The target was a DUF6362 domain-containing protein from Pseudomonadota.

Target sequence (possibly a single domain): MDDWSIDEVEARFSEAAETARRLPPARVMGYLNVWPILLRMAPERAPADDEVHHFPPSPAAIDRMLEVTRWVQWLDTESRHIVWMRADRCEWSQIARRFGCAVRTVQRRRKIALSIVTEHLNGVSEVAAS

Starting minibinder: SPEERERTREILRAIKRQLEEVLQSDPDRGEGIYELYQLLKALLYLYLSNDDSARELIPFVMEQIRRMRIEEEERRR

Predicted structure:
């Protein structure tokens, strides 16, 4: 029986966000003002030079990141944003401001979202014959 | 919203245009792989914003990165 824990799922989201941070800035043709709201909520700073110099992420790290992004299909858009923004080290207050709710509400919604992903992963793992 | 969908389409068109430019660029400049990773990051965030077209491009960009890394290694020999 292959069981995922919420801590493992959270760690994989954190790992995926770290891999994405090691990618060069998404500055495609200077269109920052037209980026989706998720990108506009990210910090506007340039990545640290040492993050760029450890670049590129290995193909295996990118594959693990892409696997995690497929898990977001089980979440509604707001839950995707909450989980990803926090994995990308966005401050709780910034996330709460974006969604117009209290920090405790954001933290609770994130925990629920991680539980949903974990349940789907375990449900697929529990398709054993009866 | 209609405004966010149009912004997403504009970004996606810009990504596709820049992808074509990277694939046609001079490989001796050595910047193509870096630019492909920039496009990958943009595509990731569009996918996280619920754009299925971004999801379809990600495997293609990954394949181009792989090909360019192999070609770059062959040029160094």
């Amino acid at each position: 029986m292959d069981d995922w824990s919420i801590d493992e799922v959270e760690a994989r989201f954190s790992e995926a966000a770290e891999t994405a941070r090691r990618l060069p800035p998404a500055r495609v043709m200077g269109y920052l003002n037209v980026w989706p709201i998720l990108l506009r909520m990210a910090p506007e700073r340039a990545p640290a030079d040492d993050e760029v110099h450890h670049f590129p992420p290995s193909p295996a790290a990118i594959d693990r990141m892409l696997e995690v992004t497929r898990w977001v299909q089980w979440l509604d858009t707001e839950s995707r944003h909450i989980v990803w923004m926090r994995a990308d080290r966005c401050e709780w207050s910034q996330i709460a401001r974006r969604f117009g709710c209290a920090v405790r509400t954001v933290q609770r919604r994130r925990k629920i979202a991680l539980s949903i992903v974990t349940e789907h992963l375990n449900g697929v793992s529990e398709v054993a014959a009866s | 919203s209609p405004e966010e969908r149009e912004r997403t389409r504009e970004i996606l068109r810009a990504i596709k245009r820049q992808l074509e430019e990277v694939l046609q660029s001079d490989p001796d400049r050595g910047e193509g792989i870096y630019e492909l990773y920039q496009l990958l990051k943009a595509l990731l965030y569009l996918y996280l914003s619920n754009d299925d077209s971004a999801r379809e491009l990600i495997p293609f960009v990954m394949e181009q990165i792989r090909r360019m890394r192999i070609e770059e290694e062959e040029r160094r020999r």

All structures and binding effects here were predicted by a model, and experiments might show something different.

The first variant carried E4D, in binder helix 1, where E4 had no lasting contact with the target. Predicted binding was essentially unchanged, and the starting design remained the running best. D4 made no regular contact either, so shortening this side chain while keeping its charge probably mattered little.

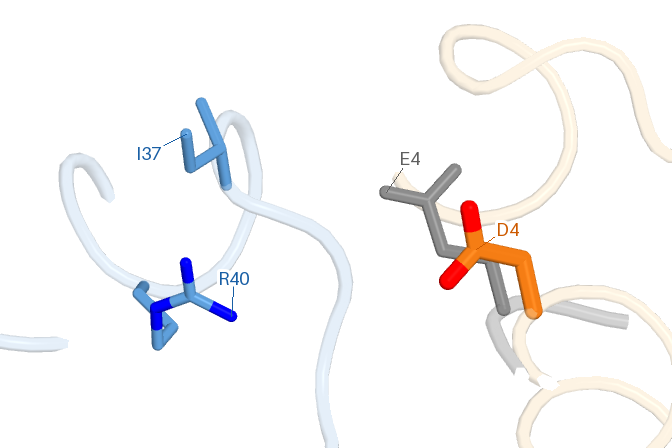
E4D near target I37 and R40, with the old side chain in gray, the new one in orange and target residues in blue. These views use one predicted model apiece and draw its polar contacts as dashes; the discussion ignores those that don't recur across predictions.

I11E+K41R+Y47L changed helices 1 and 2. I11 had rested on target V34, and Y47 on target T69 and V72, while K41 had hydrogen-bonded to the target backbone at A20 and L23. The calculation strongly disfavored the variant and could not place it reliably. A charge in a nonpolar contact or a bulkier group at the backbone site could have been responsible, but the swaps were not separated.

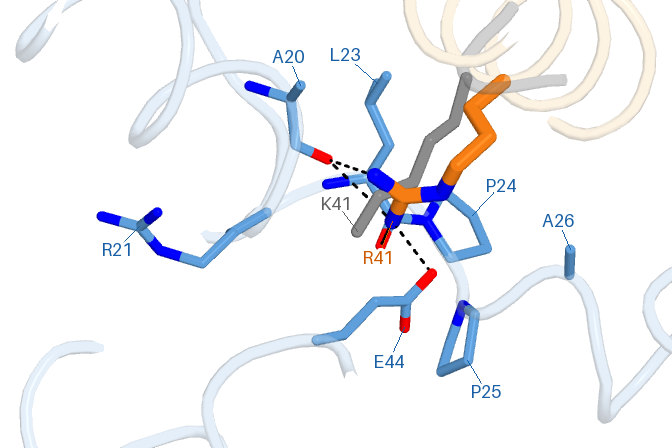
K41R beside target A20, R21 and L23 to A26.

Y34F+A42I+Y47F lay within helix 2. Y34 had touched target P24 and F55, A42 target W35, and Y47 target T69 and V72. Predicted binding was reduced. On the target, F34 kept only P24, I42 added A26, and F47 traded V72 for Q73. Either the missing hydroxyls or the extra bulk at position 42 may have outweighed the new packing.

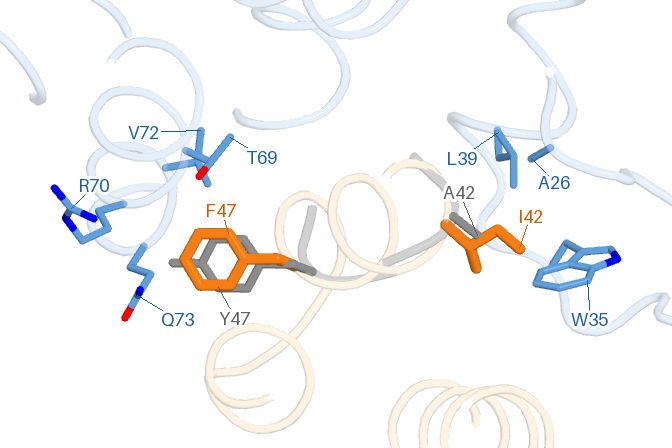
Y47F and A42I, with target A26, W35, T69, V72 and Q73.

Next came Y37W+Y45M+N50W. Y37 had nestled among target L23, P24, P56 and I62, Y45 had met target L39 and W84, and loop residue N50 had hydrogen-bonded to target T77 and R80. The result was a predicted loss. W37 added target F55, M45 shifted to target V34 and W35, and W50 lay against target P36 and H81. New hydrogen bonds from helix 1 to the target backbone perhaps failed to offset the original contacts lost at positions 45 and 50.

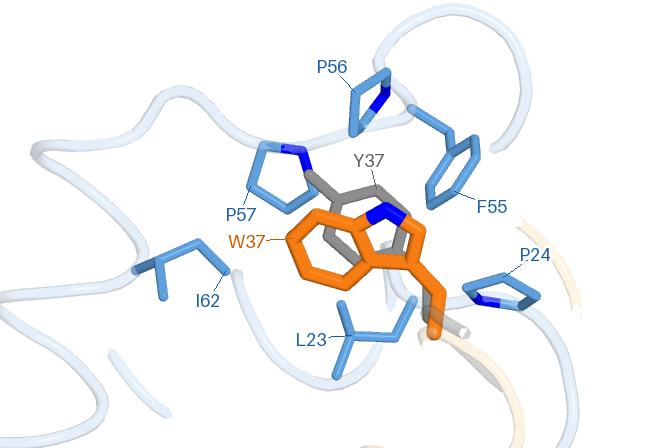
Y37W among target L23, P24, F55, P56 and I62.

L40M replaced a helix 2 leucine that had leaned on target I62. By the model, this variant was less likely to bind. M40 reached target L66 instead, and binder Y37 lost target P24, although binder E21 gained a salt bridge to target R27. Branched leucine may have fitted this nonpolar patch better than the longer, more flexible methionine.

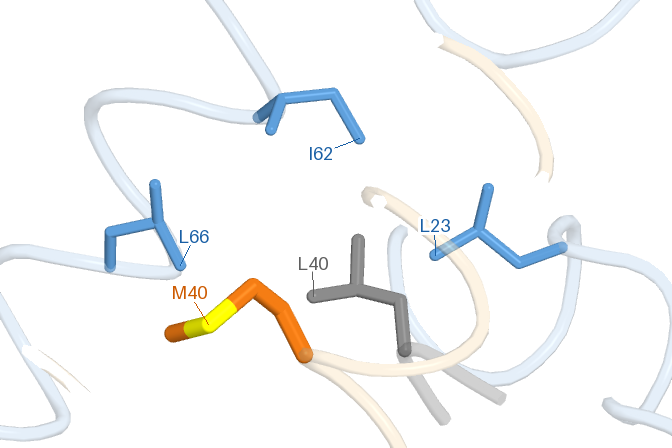
L40M with target L23, I62 and L66.

In helix 1, Q18L altered a residue that had lain against target V28. Predicted binding fell sharply, and no dependable complex emerged. Leucine might seem a natural neighbor for valine, so the old contact did not explain the result; the polar amide may have had a role beyond packing.

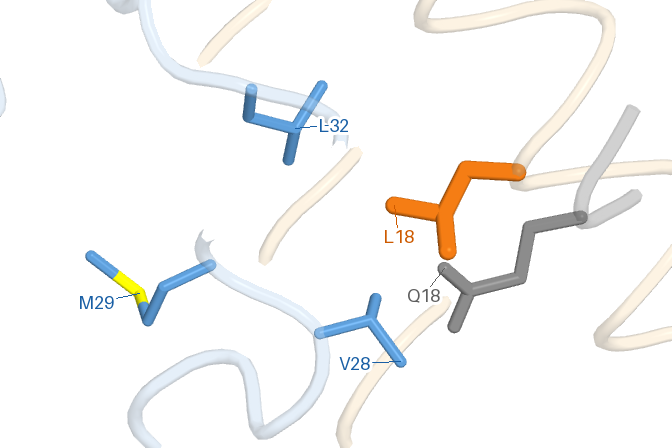
Q18L near target V28, M29 and L32.

L46T changed a helix 2 position with no consistent target contact. It brought a large predicted loss, leaving the binder's placement uncertain. The cause may have been internal, since threonine is smaller, more polar and less suited to a helix, and could have weakened the fold supporting the interface.

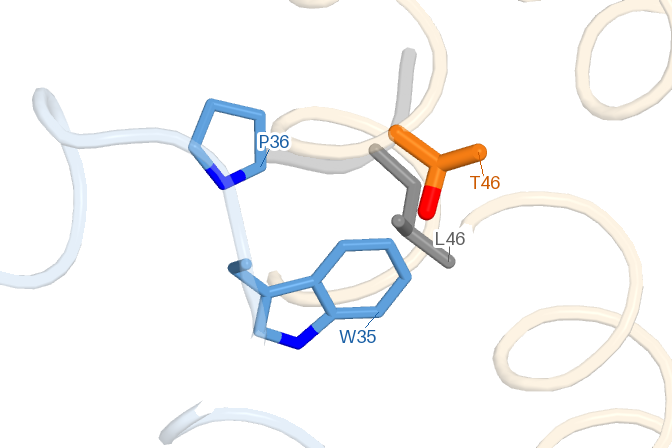
L46T with target W35 and P36.

In E4R+L39K+N50V, E4 had been free of lasting contacts, L39 had grazed target V28, and N50 had hydrogen-bonded to target T77 and R80. The model found this variant much less likely to bind and settled on no clear arrangement. Valine could not supply asparagine's side-chain hydrogen bonds, and lysine put a charge at a formerly nonpolar position. Either could have contributed.

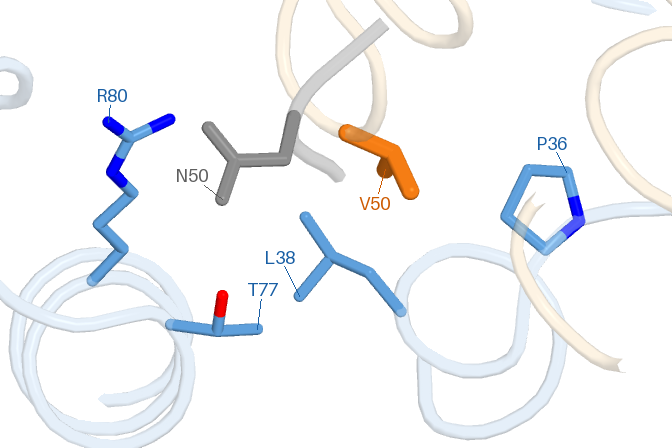
N50V, with the variant laid onto the earlier design's pose, near target P36, L38, T77 and R80.

T8F+Y37M+S49L followed. T8 had had no regular partner, Y37 had sat among target L23, P24, P56 and I62, and S49 had brushed target L38 and H81. The calculation disfavored the combination. F8 and L49 both reached target P36, and binder R69 gained a salt bridge to target D63, but M37 lacked the contact with target P56. The aromatic ring may have been worth more than these additions, though its removal was not tested alone.

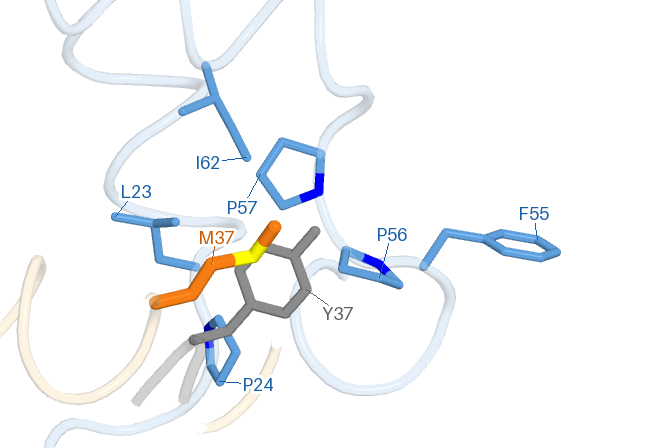
Y37M among target L23, P24, F55, P56 and I62.

I11S+Q38R+L44A changed I11, which had touched target V34; Q38, which had met target P24 and hydrogen-bonded to the P25 backbone; and L44, which had sat against target M65, T69 and W84. Predicted binding was greatly reduced, with no trustworthy geometry to inspect. The smaller side chains probably gave up nonpolar packing, and arginine may have been too long to preserve the backbone bond.

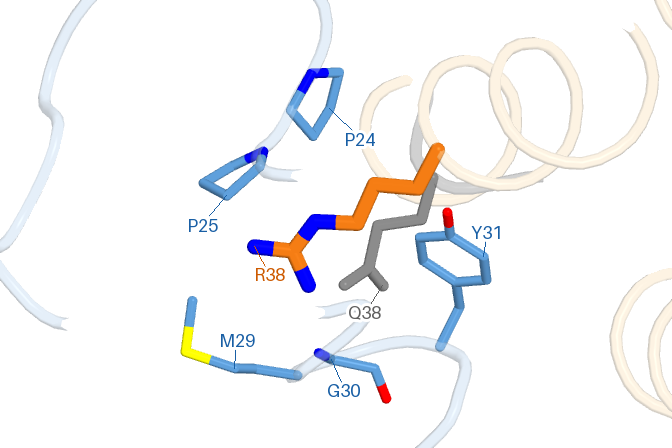
Q38R near target P24, P25, M29 and Y31.

I11M, on its own, replaced the helix 1 isoleucine beside target V34. The variant was about as likely to bind, by the model, and the starting design stayed the running best. M11 lay against target Y31 and W35 instead, which suggested that this target loop offered comparable alternatives for a sizable nonpolar side chain.

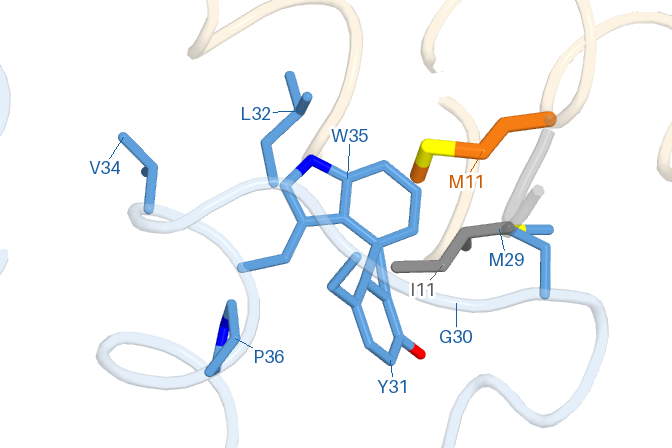
I11M beside the target loop containing Y31, V34 and W35.

R55F+I58M+M62K lay along helix 3. R55 had made no persistent contact, I58 had touched target L66, and M62 target I62 and L66. Predicted binding improved, and this variant became the running best. F55 settled against target R70, and M58 spanned target L66 and T69. K62 kept methionine's partners and added a salt bridge to target D63, as lysine's long nonpolar stem and charged tip allow. Broader packing and charge pairing both plausibly helped, but no single swap could be credited.

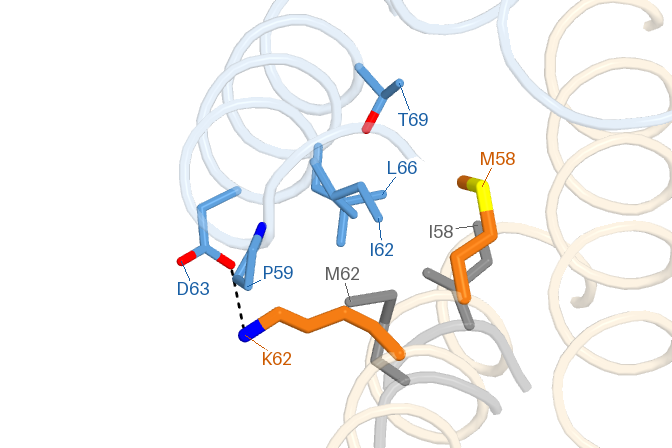
M62K and I58M, with target I62, D63, L66 and T69.

Y37I+Y47F+M58Q was built on that design. There, Y37 had contacted target L23, P24, F55, P56 and I62, and M58 target L66 and T69. Y47 had touched target T69 and V72, with hydrogen bonds to the target backbone at T69 and Q73 and from its own backbone to target R80. A large predicted loss followed, without a credible bound structure. Removing the ring at 37 or making 58 polar may have stripped away packing; the share due to Y47F was unknown.

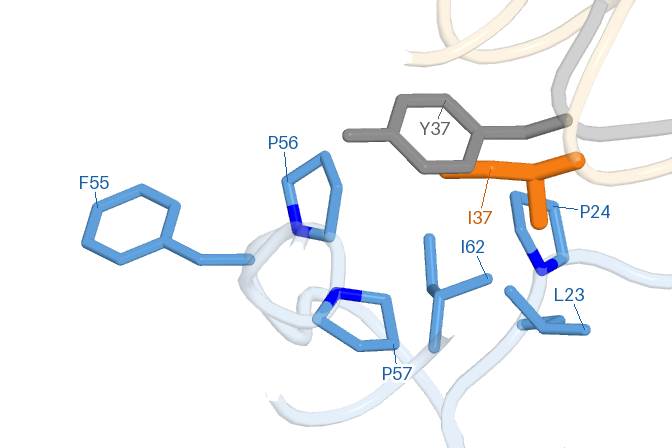
Y37I among target L23, P24, F55, P56 and I62.

E31R reversed a charge in a binder loop that had no stable hold on the target. The variant was less likely to bind, by the model. R31 found no partner either, while binder N50 lost its hydrogen bond to target R80. Local contacts offered no explanation, so the effect may have been indirect.

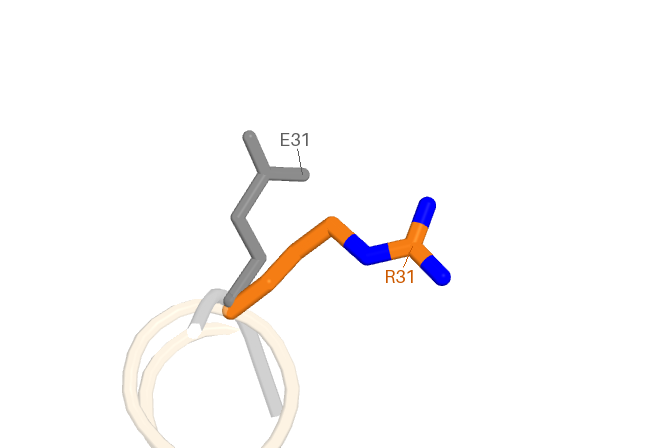
E31R, with no target residue close enough to be drawn.

N50Q lengthened the loop side chain that had hydrogen-bonded to target R80 in the running best. This swap was disfavored by the calculation. Q50 held no steady contact, though binder R7 picked up target V34 and binder Y45 target L39. Because glutamine retained the amide, the site seemed to depend on asparagine's shorter reach as well as its polarity.

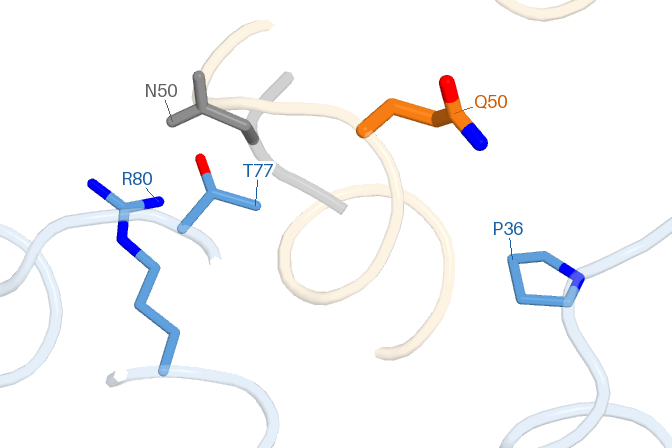
N50Q near target P36, T77 and R80.

K41F replaced the helix 2 lysine that had hydrogen-bonded to the target backbone at A20 and L23 and lain along target L23 and A26. Predicted binding dropped steeply, and the model could not position the binder with confidence. Lysine's amino group can donate hydrogen bonds to carbonyls exposed where a helix ends. Phenylalanine cannot, which likely accounted for much of the loss.

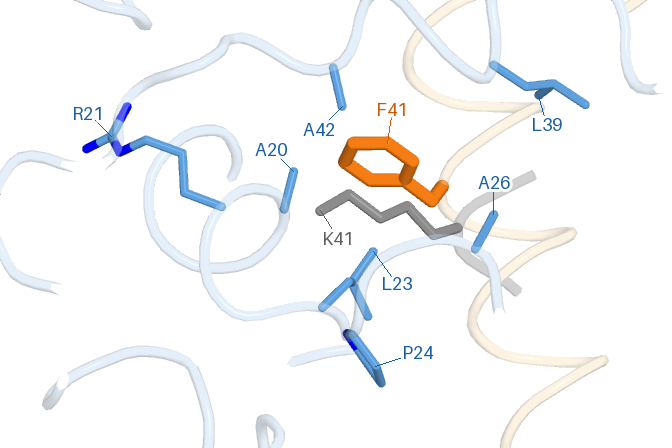
K41F with target A20, L23, P24 and A26.

In I11V+A14G+M58I, I11 had touched target Y31 and V34, A14 target Y31, and M58 target L66 and T69. The calculation heavily disfavored this set and yielded no reliable complex. Shorter side chains may have loosened both flanking helices from the target, and glycine may also have destabilized helix 1.

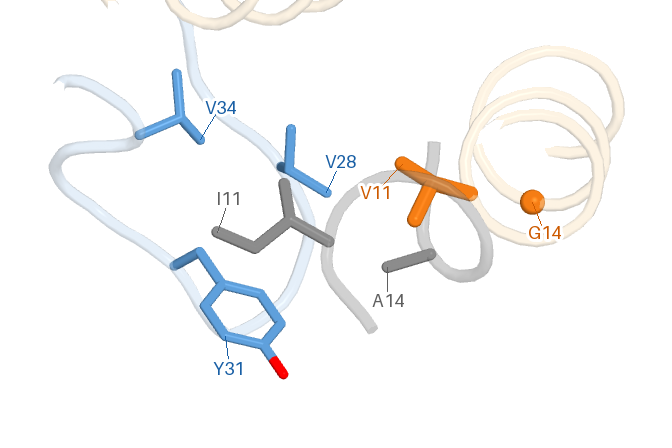
I11V and A14G, with the variant laid onto the earlier design's pose, near target V28, Y31 and V34.

Y47V replaced the helix 2 tyrosine that had rested on target T69 and V72 and hydrogen-bonded to the target backbone at T69 and Q73. It gave a predicted gain and was carried forward. V47 gave up those hydrogen bonds but kept the packing on target T69 and its own backbone bond to target R80. Binder L39, L40 and L44 gained contacts with target V28, M65 and T69, respectively, so a compact side chain may have let helix 2 sit closer. The earlier leucine and phenylalanine here had come with other swaps, which obscured their own effects.

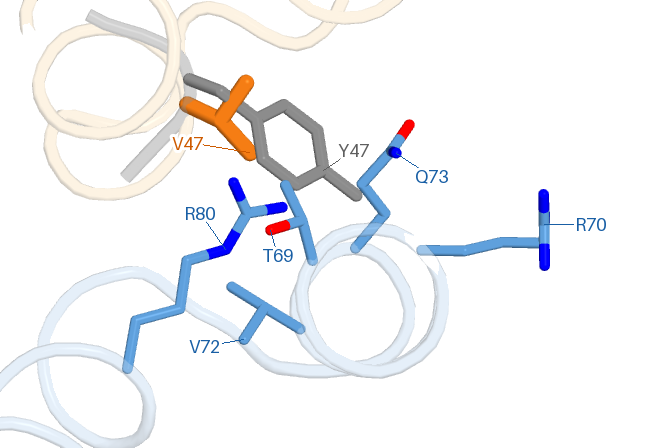
Y47V with target T69, R70, V72, Q73 and R80.

The overall best design carried Y47V+R55F+I58M+M62K. By the model, it was far more likely to bind than the start, and its interface was confidently predicted.

Final minibinder: SPEERERTREILRAIKRQLEEVLQSDPDRGEGIYELYQLLKALLYLVLSNDDSAFELMPFVKEQIRRMRIEEEERRR

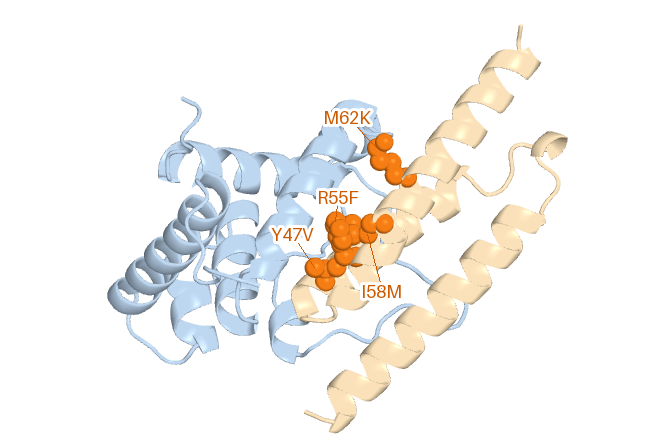
The whole final complex, with the target in pale blue, the binder in pale orange and side chains that differ from the start as orange spheres.

The predictions favored an interface centered on binder helix 2. At one end, Y34 and Y37 laid aromatic rings on the proline-rich target surface around P24 and F55, while Q38 and K41 supplied hydrogen bonds to the target backbone. Further along, L40, L44, Y45 and L48 covered a largely nonpolar surface including target I62, M65, W35, L39 and W84. Single swaps supported leucine at binder position 40, lysine at 41, compact valine at 47, and asparagine at 50 for reaching target T77 and R80.

On the flanks, the favored helix 3 combined nonpolar F55 and M58, against the target helix around L66 and T69, with salt bridges from binder K62 to target D63 and binder D52 to target R80. Helix 1 met the target loop at V28 and Y31, with isoleucine or methionine accepted at binder position 11.

The predictions argued against phenylalanine at binder position 41, longer side chains at 40 or 50, and leucine at 18. Combinations that replaced Y37 or shrank I11 also fared poorly, although the individual causes stayed unresolved. Even binder L46 and E31, with no steady target contact, were favored over the replacements tried.